Antibody edits against a winged helix-turn-helix regulator

The target was a winged helix-turn-helix transcriptional regulator from unclassified Caldilineaceae, or possibly one domain of it.

Target sequence: MAPVRRSRDVSVPELSEEPVSESSAKRNATDAATVSLAAAFKAVGHPVRLKILELLSRQSGPMCVCHIESNFVLSQPTISHHLRLLRRAGLVVSERRGTWIYYSTAKEGVATLQQFLNLIMPDHGEHTHGIPN

Starting antibody Fv, numbered sequentially along each chain: VH: QVQLQESGPGLVKPSETLSLTCTVSGYTNDFLVLWNWIRQPFGKGLEWMGYISGLGYTRFNPSLKNRVTISRDTSKNQFSLKLSSVTAADTAVYYCARRLTPYGFHYWGQGTTVTVSS VL: DIQMTQSPSSLSASVGDRVTITCRASQDVDGDLNWYQQKPGKAPKLLIYYADNLESGVPSRFSGSGSGTDYTFTISSLQPEDIATYFCQQSFLLPYTFGGGTKLEIK

Computed backbone of the complex, before any changes:
Amino acid sequence: MAPVRRSRDVSVPELSEEPVSESSAKRNATDAATVSLAAAFKAVGHPVRLKILELLSRQSGPMCVCHIESNFVLSQPTISHHLRLLRRAGLVVSERRGTWIYYSTAKEGVATLQQFLNLIMPDHGEHTHGIPN
Amino acid sequence: QVQLQESGPGLVKPSETLSLTCTVSGYTNDFLVLWNWIRQPFGKGLEWMGYISGLGYTRFNPSLKNRVTISRDTSKNQFSLKLSSVTAADTAVYYCARRLTPYGFHYWGQGTTVTVSS
Amino acid sequence: DIQMTQSPSSLSASVGDRVTITCRASQDVDGDLNWYQQKPGKAPKLLIYYADNLESGVPSRFSGSGSGTDYTFTISSLQPEDIATYFCQQSFLLPYTFGGGTKLEIK
């Protein structure tokens, strides 16, 4: 076992609801949202995780763990570690289909990253990224 | 500081639609925020019903067999639950809860009791 | 759905005791397991996320451990204010599921 190498590999600092020394509460609330977003971008920022997301994007439906693993020359624990980081960052969801676990891209997470990137684009238009129905 | 408060009728007749609203104060629309509904039948465990994201994406507990709808009104900082075709089994305390994706449910409303009875 | 089985369902202990509560998942949840405290008439309060991470503001006497299907929640020295029901919850698969709870009392 890679040691419970840490659910903390996403490098998420302490949550923003730490007890206040008065000014902390507002800073922590703002910091928590920024920290969450940064953790999600950090989760995307790895060659294996980018490839996993790319593989999932090419499928019309969820992809089983064994099929994901077959696309890499990496150990099963290593692939599972990357999937855990993506799942905990909200970028993939897992679901059971029969006796097997399947993964798919989490639109709710990926769209949020897309929205942020659109927000920081240089001003070439008054474009608001729409909310999907 | 984020605060959540549930509101809605405490009594609903069988076969009708349960409708609740969660009002959020102290915050609007955070990145990677999931706005959840979770219920607790009396003397029993908690059941996750579904969520809506800051961008309007929803996911629901399949055990509710498409009876659940979650929607949001960003202009009022509210999100709502509708549960159709209720029975006595839907009698519970209903909580709204906020989750930032890399963490658990860290902000909860106080809960509201809904009784399904003739 | 992943079934979460807590043990024991109720527990009495003295102030200062070490308290241990276990949670077994019906399948591997890969450490995506959280612990909550619920006092009567109140909403649950998050204590531990992802098996062993202490939520901000939670006293250090609370801790979690485990992997795979078996998880443990520990109070190192029980205090009077720790009287509550404790729940585990998995976030590995949708739908998220909760354990049945462990009611903790002071004898």

All structures and binding outcomes here were predicted by computer, and none was measured.

The first mutant combined heavy-chain Y51S and L55R, both in CDR-H2. According to the prediction, it bound far worse than the starting design, which remained the running best. Y51 had hydrogen-bonded to and rested against target E108, while L55 lay on target A111 and T112. Serine is much shorter than tyrosine, and arginine brings charge to an uncharged patch. Either could have mattered, but the mutant could not be placed reliably enough to tell.

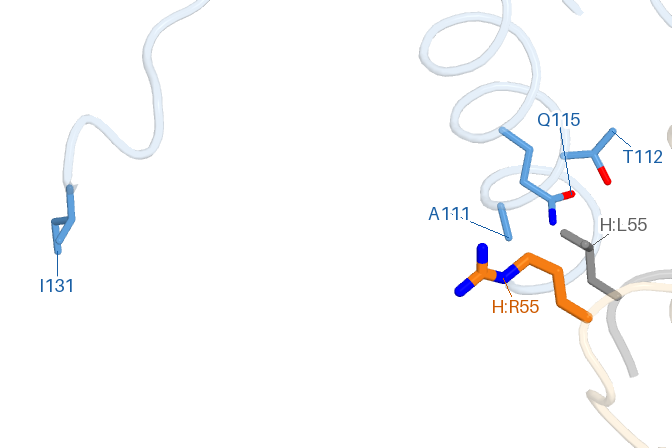
Heavy-chain L55R with target A111, T112 and Q115, the old side chain in gray, the new in orange and the target in blue. Throughout, dashed lines are the polar contacts of just the one model drawn; some don't hold up in repeat predictions, and the text doesn't count them.

Next came heavy-chain H106D in CDR-H3 with light-chain L93V in CDR-L3. The model suggested higher affinity than before, and both edits were carried forward. H106 had made no lasting contact, whereas the aspartate formed a salt bridge with target R27. As the pose shifted, light-chain E55 and heavy-chain Y103 also reached R27. The valine kept leucine's contacts with target S94, E95 and I101. Engaging R27 was a plausible explanation, though the edits were not separated.

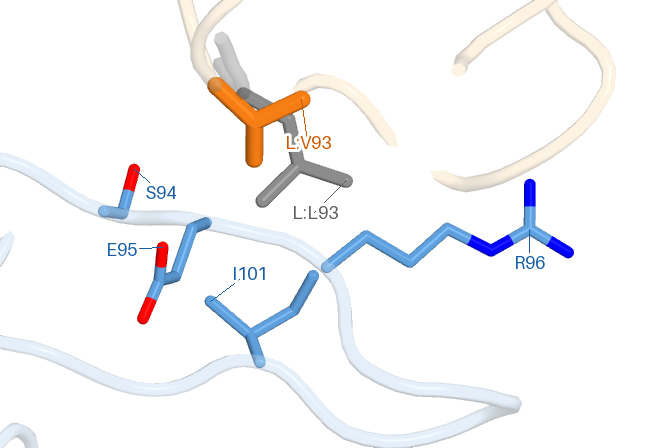
Light-chain L93V with target S94, E95, R96 and I101.

I'd call the next pair, heavy-chain F31L in CDR-H1 and L100E in CDR-H3, a predicted loser for binding, and it was dropped. The leucine kept target T112 and traded F116 for L37, while the glutamate turned packing against target S36 into a hydrogen bond. The pose moved, and light-chain D30 and D32 lost some of their hold on target R88, although the heavy chain gained contact there. Burying a charge without a partner may have been costly.

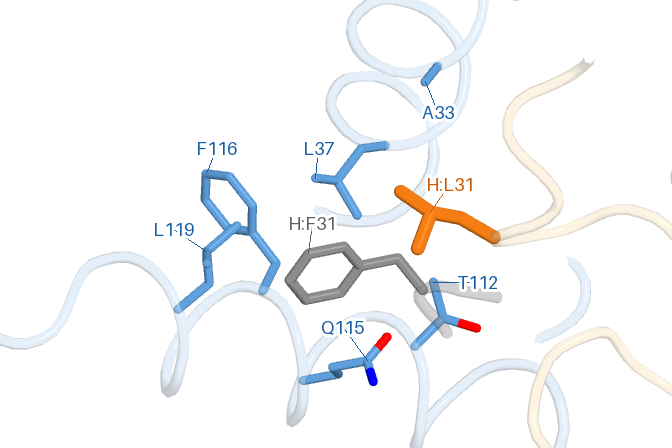
Heavy-chain F31L with target L37, T112 and F116.

The short version for heavy-chain F31D with T101F: likely better binding, so this mutant became the running best. F31 had leaned on target T112 and F116, but the aspartate only grazed T112. In the shifted pose, the phenylalanine at 101 kept target G90, added A89 and made a backbone hydrogen bond to S36. A ring can cover small residues well, which may have outweighed the packing surrendered at 31.

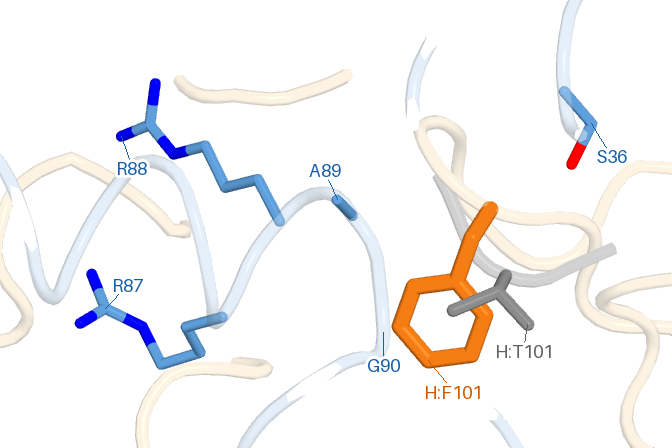
Heavy-chain T101F with target S36, A89 and G90.

With heavy-chain R59T in CDR-H2 and light-chain Y50V in CDR-L2, the modelled antibody seemed to bind far less strongly than the running best, and neither edit stayed. R59 had lain against target V93 and formed a salt bridge with E108, and the short, neutral threonine did neither. The valine still met target R88, but light-chain D32 no longer packed there as the pose changed. The missing salt bridge was a likely contributor.

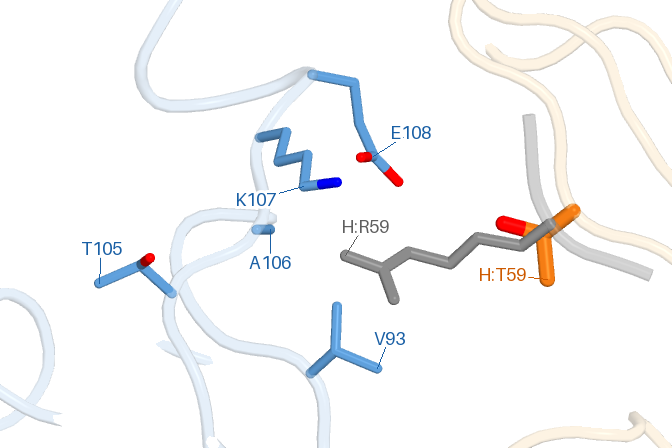
Heavy-chain R59T with target V93 and E108.

When heavy-chain L55Q and light-chain F92W were introduced, predicted binding declined sharply, and both were discarded. The glutamine kept target A111 and added a hydrogen bond to Q115. The tryptophan kept target R87 and the backbone bond to S94 but lost I101. Nearby, light-chain D32 lost its salt bridge to target R88, and light-chain D30 its backbone bond. The larger ring may have disturbed this charged cluster.

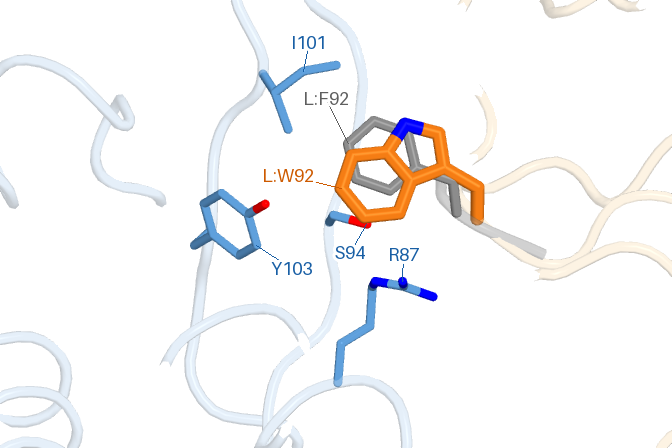
Light-chain F92W with target R87, S94 and I101.

According to the prediction, heavy-chain D30I alone bound better than the running best, which it replaced. The aspartate in CDR-H1 had only brushed target T112, whereas isoleucine settled against Q115. The pose adjusted, heavy-chain L55 also reached Q115, and heavy-chain L32 gained a backbone hydrogen bond to target S36. A nonpolar side chain probably suited this uncharged stretch of helix better than an unpaired acid.

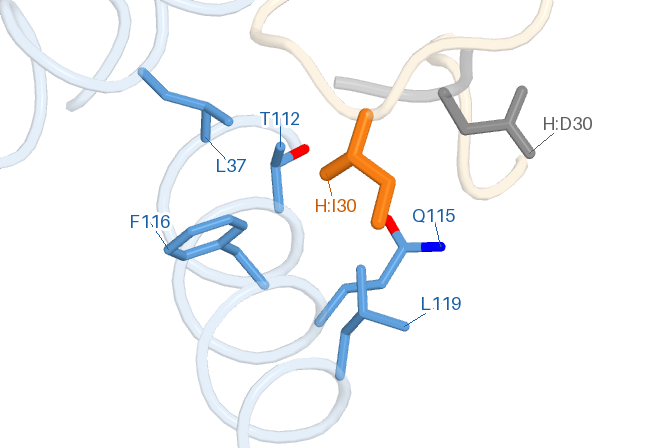
Heavy-chain D30I with target T112, Q115 and F116.

For heavy-chain D31A with R59I, the model suggested lower affinity, and the running best stood. D31 by now rested on target A33, as did the alanine. Isoleucine at 59 lost target V93 and the salt bridge to E108, and heavy-chain Y51, L55 and Y57 each gave up some packing. As with threonine earlier, this suggested that arginine helped anchor CDR-H2.

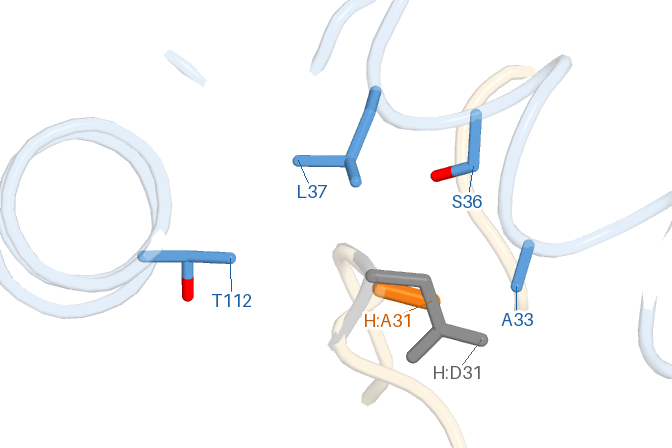
Heavy-chain D31A with target A33, S36 and L37.

I'd call heavy-chain L32F with light-chain F92H a computed setback, and it was not kept. L32 had nestled among target L37, A40, G90, G109 and T112. Phenylalanine retained much of this and reached A89, but lost L37 and the backbone bond to S36, while heavy-chain I30 and L55 left target Q115. The histidine lost target I101. The ring at 32 may have been too bulky, or the one at 92 too small and polar.

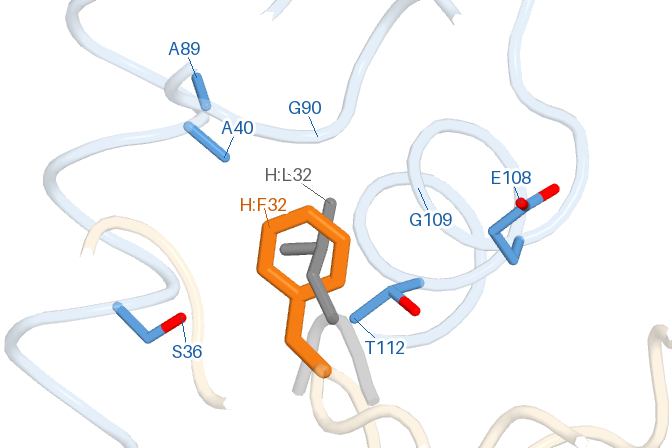
Heavy-chain L32F with target S36, A40, G90, G109 and T112.

The short version for heavy-chain D31Y with L34D: likely worse binding, so both were dropped. The tyrosine left target A33 for L37, T112 and F116, where the original phenylalanine had sat. L34 had packed against target E108, but the aspartate made no stable contact, perhaps because like charges repel. The pose shifted, costing heavy-chain I30 its contact with Q115 and L32 its bond to S36.

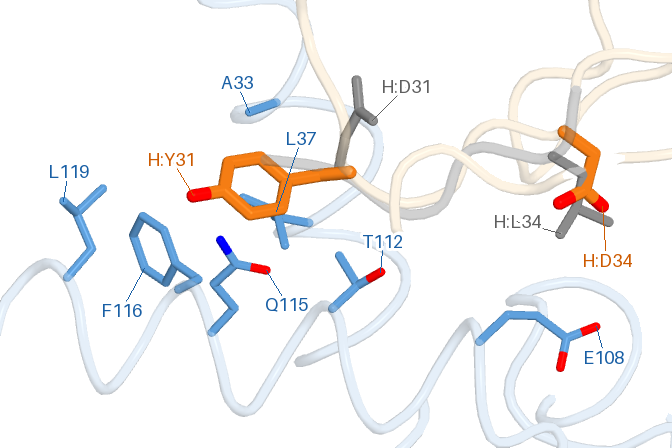
Heavy-chain D31Y and L34D with target L37, E108, T112 and F116.

Heavy-chain S53K, in CDR-H2, seemed in the model to bind far less strongly than the running best and was rejected. Lysine beside target E108 might have formed a salt bridge, yet it merely packed there, as serine had. The pose moved, and heavy-chain I30, D31 and L32 all lost contacts, although light-chain Y50 gained hydrogen bonds to target R87 and R88. There was probably too little room for a long side chain.

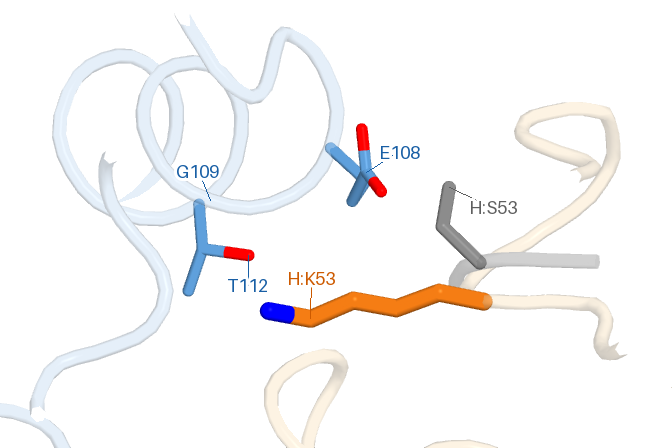
Heavy-chain S53K with target E108, G109 and T112.

When light-chain S56D was introduced in CDR-L2, predicted binding held about steady, and the serine stayed. It had hydrogen-bonded to the backbone of target S23, while the aspartate only skimmed R6, K26 and R27. That hydrogen bond apparently mattered little, and the nearby positive charges gave no firm pairing.

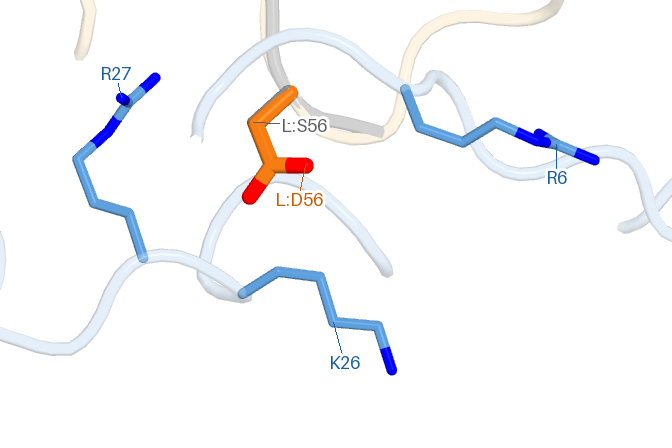
Light-chain S56D with target R6, K26 and R27, the old binder laid onto the new pose.

According to the prediction, heavy-chain L100D with light-chain S56Y bound worse than the running best, which was retained. L100 had covered target A32 and S36, which the aspartate hardly reached, and heavy-chain L32 and F101 lost their backbone bonds to S36. The tyrosine gave up the bond to target S23. Since S56D had lost that bond harmlessly, the acid at 100 was the likelier cause.

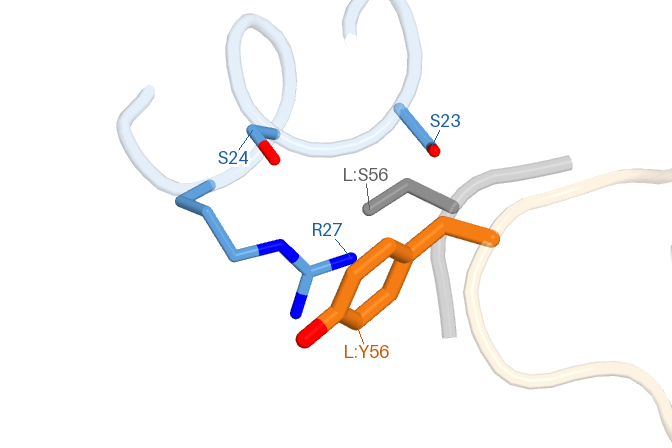
Light-chain S56Y with target S23, S24 and R27.

The model suggested that light-chain S56E with F92Y left affinity about where it was, and neither was adopted. The glutamate lost the bond to target S23 and only grazed A25 and K26. Tyrosine preserved phenylalanine's contacts with target R87, S94 and I101. Unlike tryptophan and histidine, it kept the six-membered ring in place, which may explain why it was tolerated.

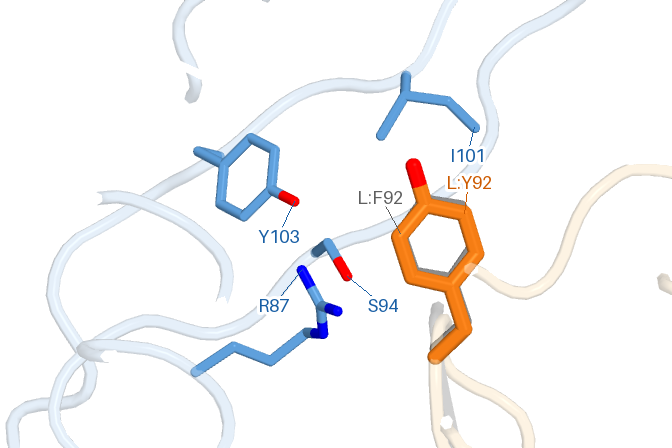
Light-chain F92Y with target R87, S94 and I101.

I'd call heavy-chain N29S with F101T a predicted loser, so the running best stayed. N29 in CDR-H1 had rested on target A33, which serine scarcely reached. Threonine still met target A89 and G90, but the backbone bonds from heavy-chain 101 and L32 to S36 disappeared, as did the contact between heavy-chain P102 and target A39. This fitted a supporting role for the ring at 101, without isolating it.

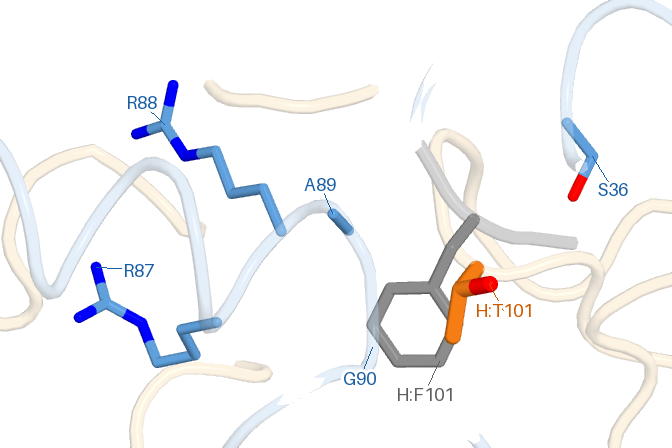
Heavy-chain F101T with target S36, A89 and G90.

The best design overall carried heavy-chain D30I, F31D, T101F and H106D with light-chain L93V. It was predicted to bind far better than the start, with a confidently modelled interface.

Its sequence: VH: QVQLQESGPGLVKPSETLSLTCTVSGYTNIDLVLWNWIRQPFGKGLEWMGYISGLGYTRFNPSLKNRVTISRDTSKNQFSLKLSSVTAADTAVYYCARRLFPYGFDYWGQGTTVTVSS VL: DIQMTQSPSSLSASVGDRVTITCRASQDVDGDLNWYQQKPGKAPKLLIYYADNLESGVPSRFSGSGSGTDYTFTISSLQPEDIATYFCQQSFVLPYTFGGGTKLEIK

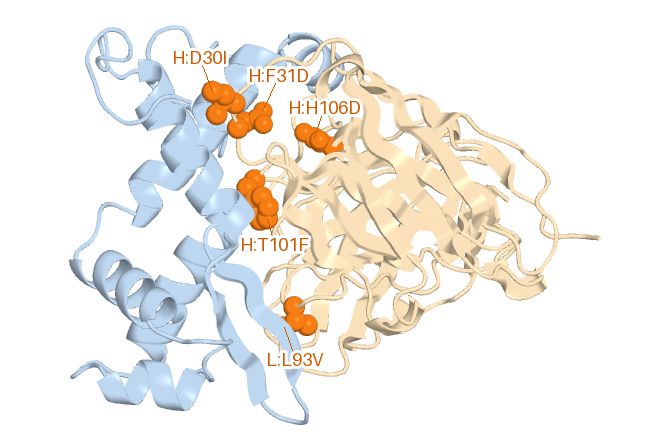
The final complex, with the target in pale blue, the binder in pale orange and side chains that differ from the start as orange spheres.

Against this target, the predictions favored nonpolar side chains over the helical surface: heavy-chain I30 and L55 by Q115, L32 among L37, A40 and G109, L100 by A32 and S36, and F101 over A89 and G90. Around target E108 they favored heavy-chain R59 for the salt bridge, Y51 for the hydrogen bond, L34 for packing and a small residue at 53.

On the light chain, the favored designs kept D30 and D32 against target R84, R87 and R88, phenylalanine or tyrosine at 92, and V93 by I101. Light-chain E55 still paired with target R27 in the final model, though heavy-chain D106 no longer clearly did. Light-chain position 56 tolerated acids without benefit.

The predictions argued against lysine at heavy-chain 53 and, less directly because the edits came in pairs, against acids at heavy-chain 34 or 100, a ring at heavy-chain 32, removing heavy-chain R59, and tryptophan or histidine at light-chain 92.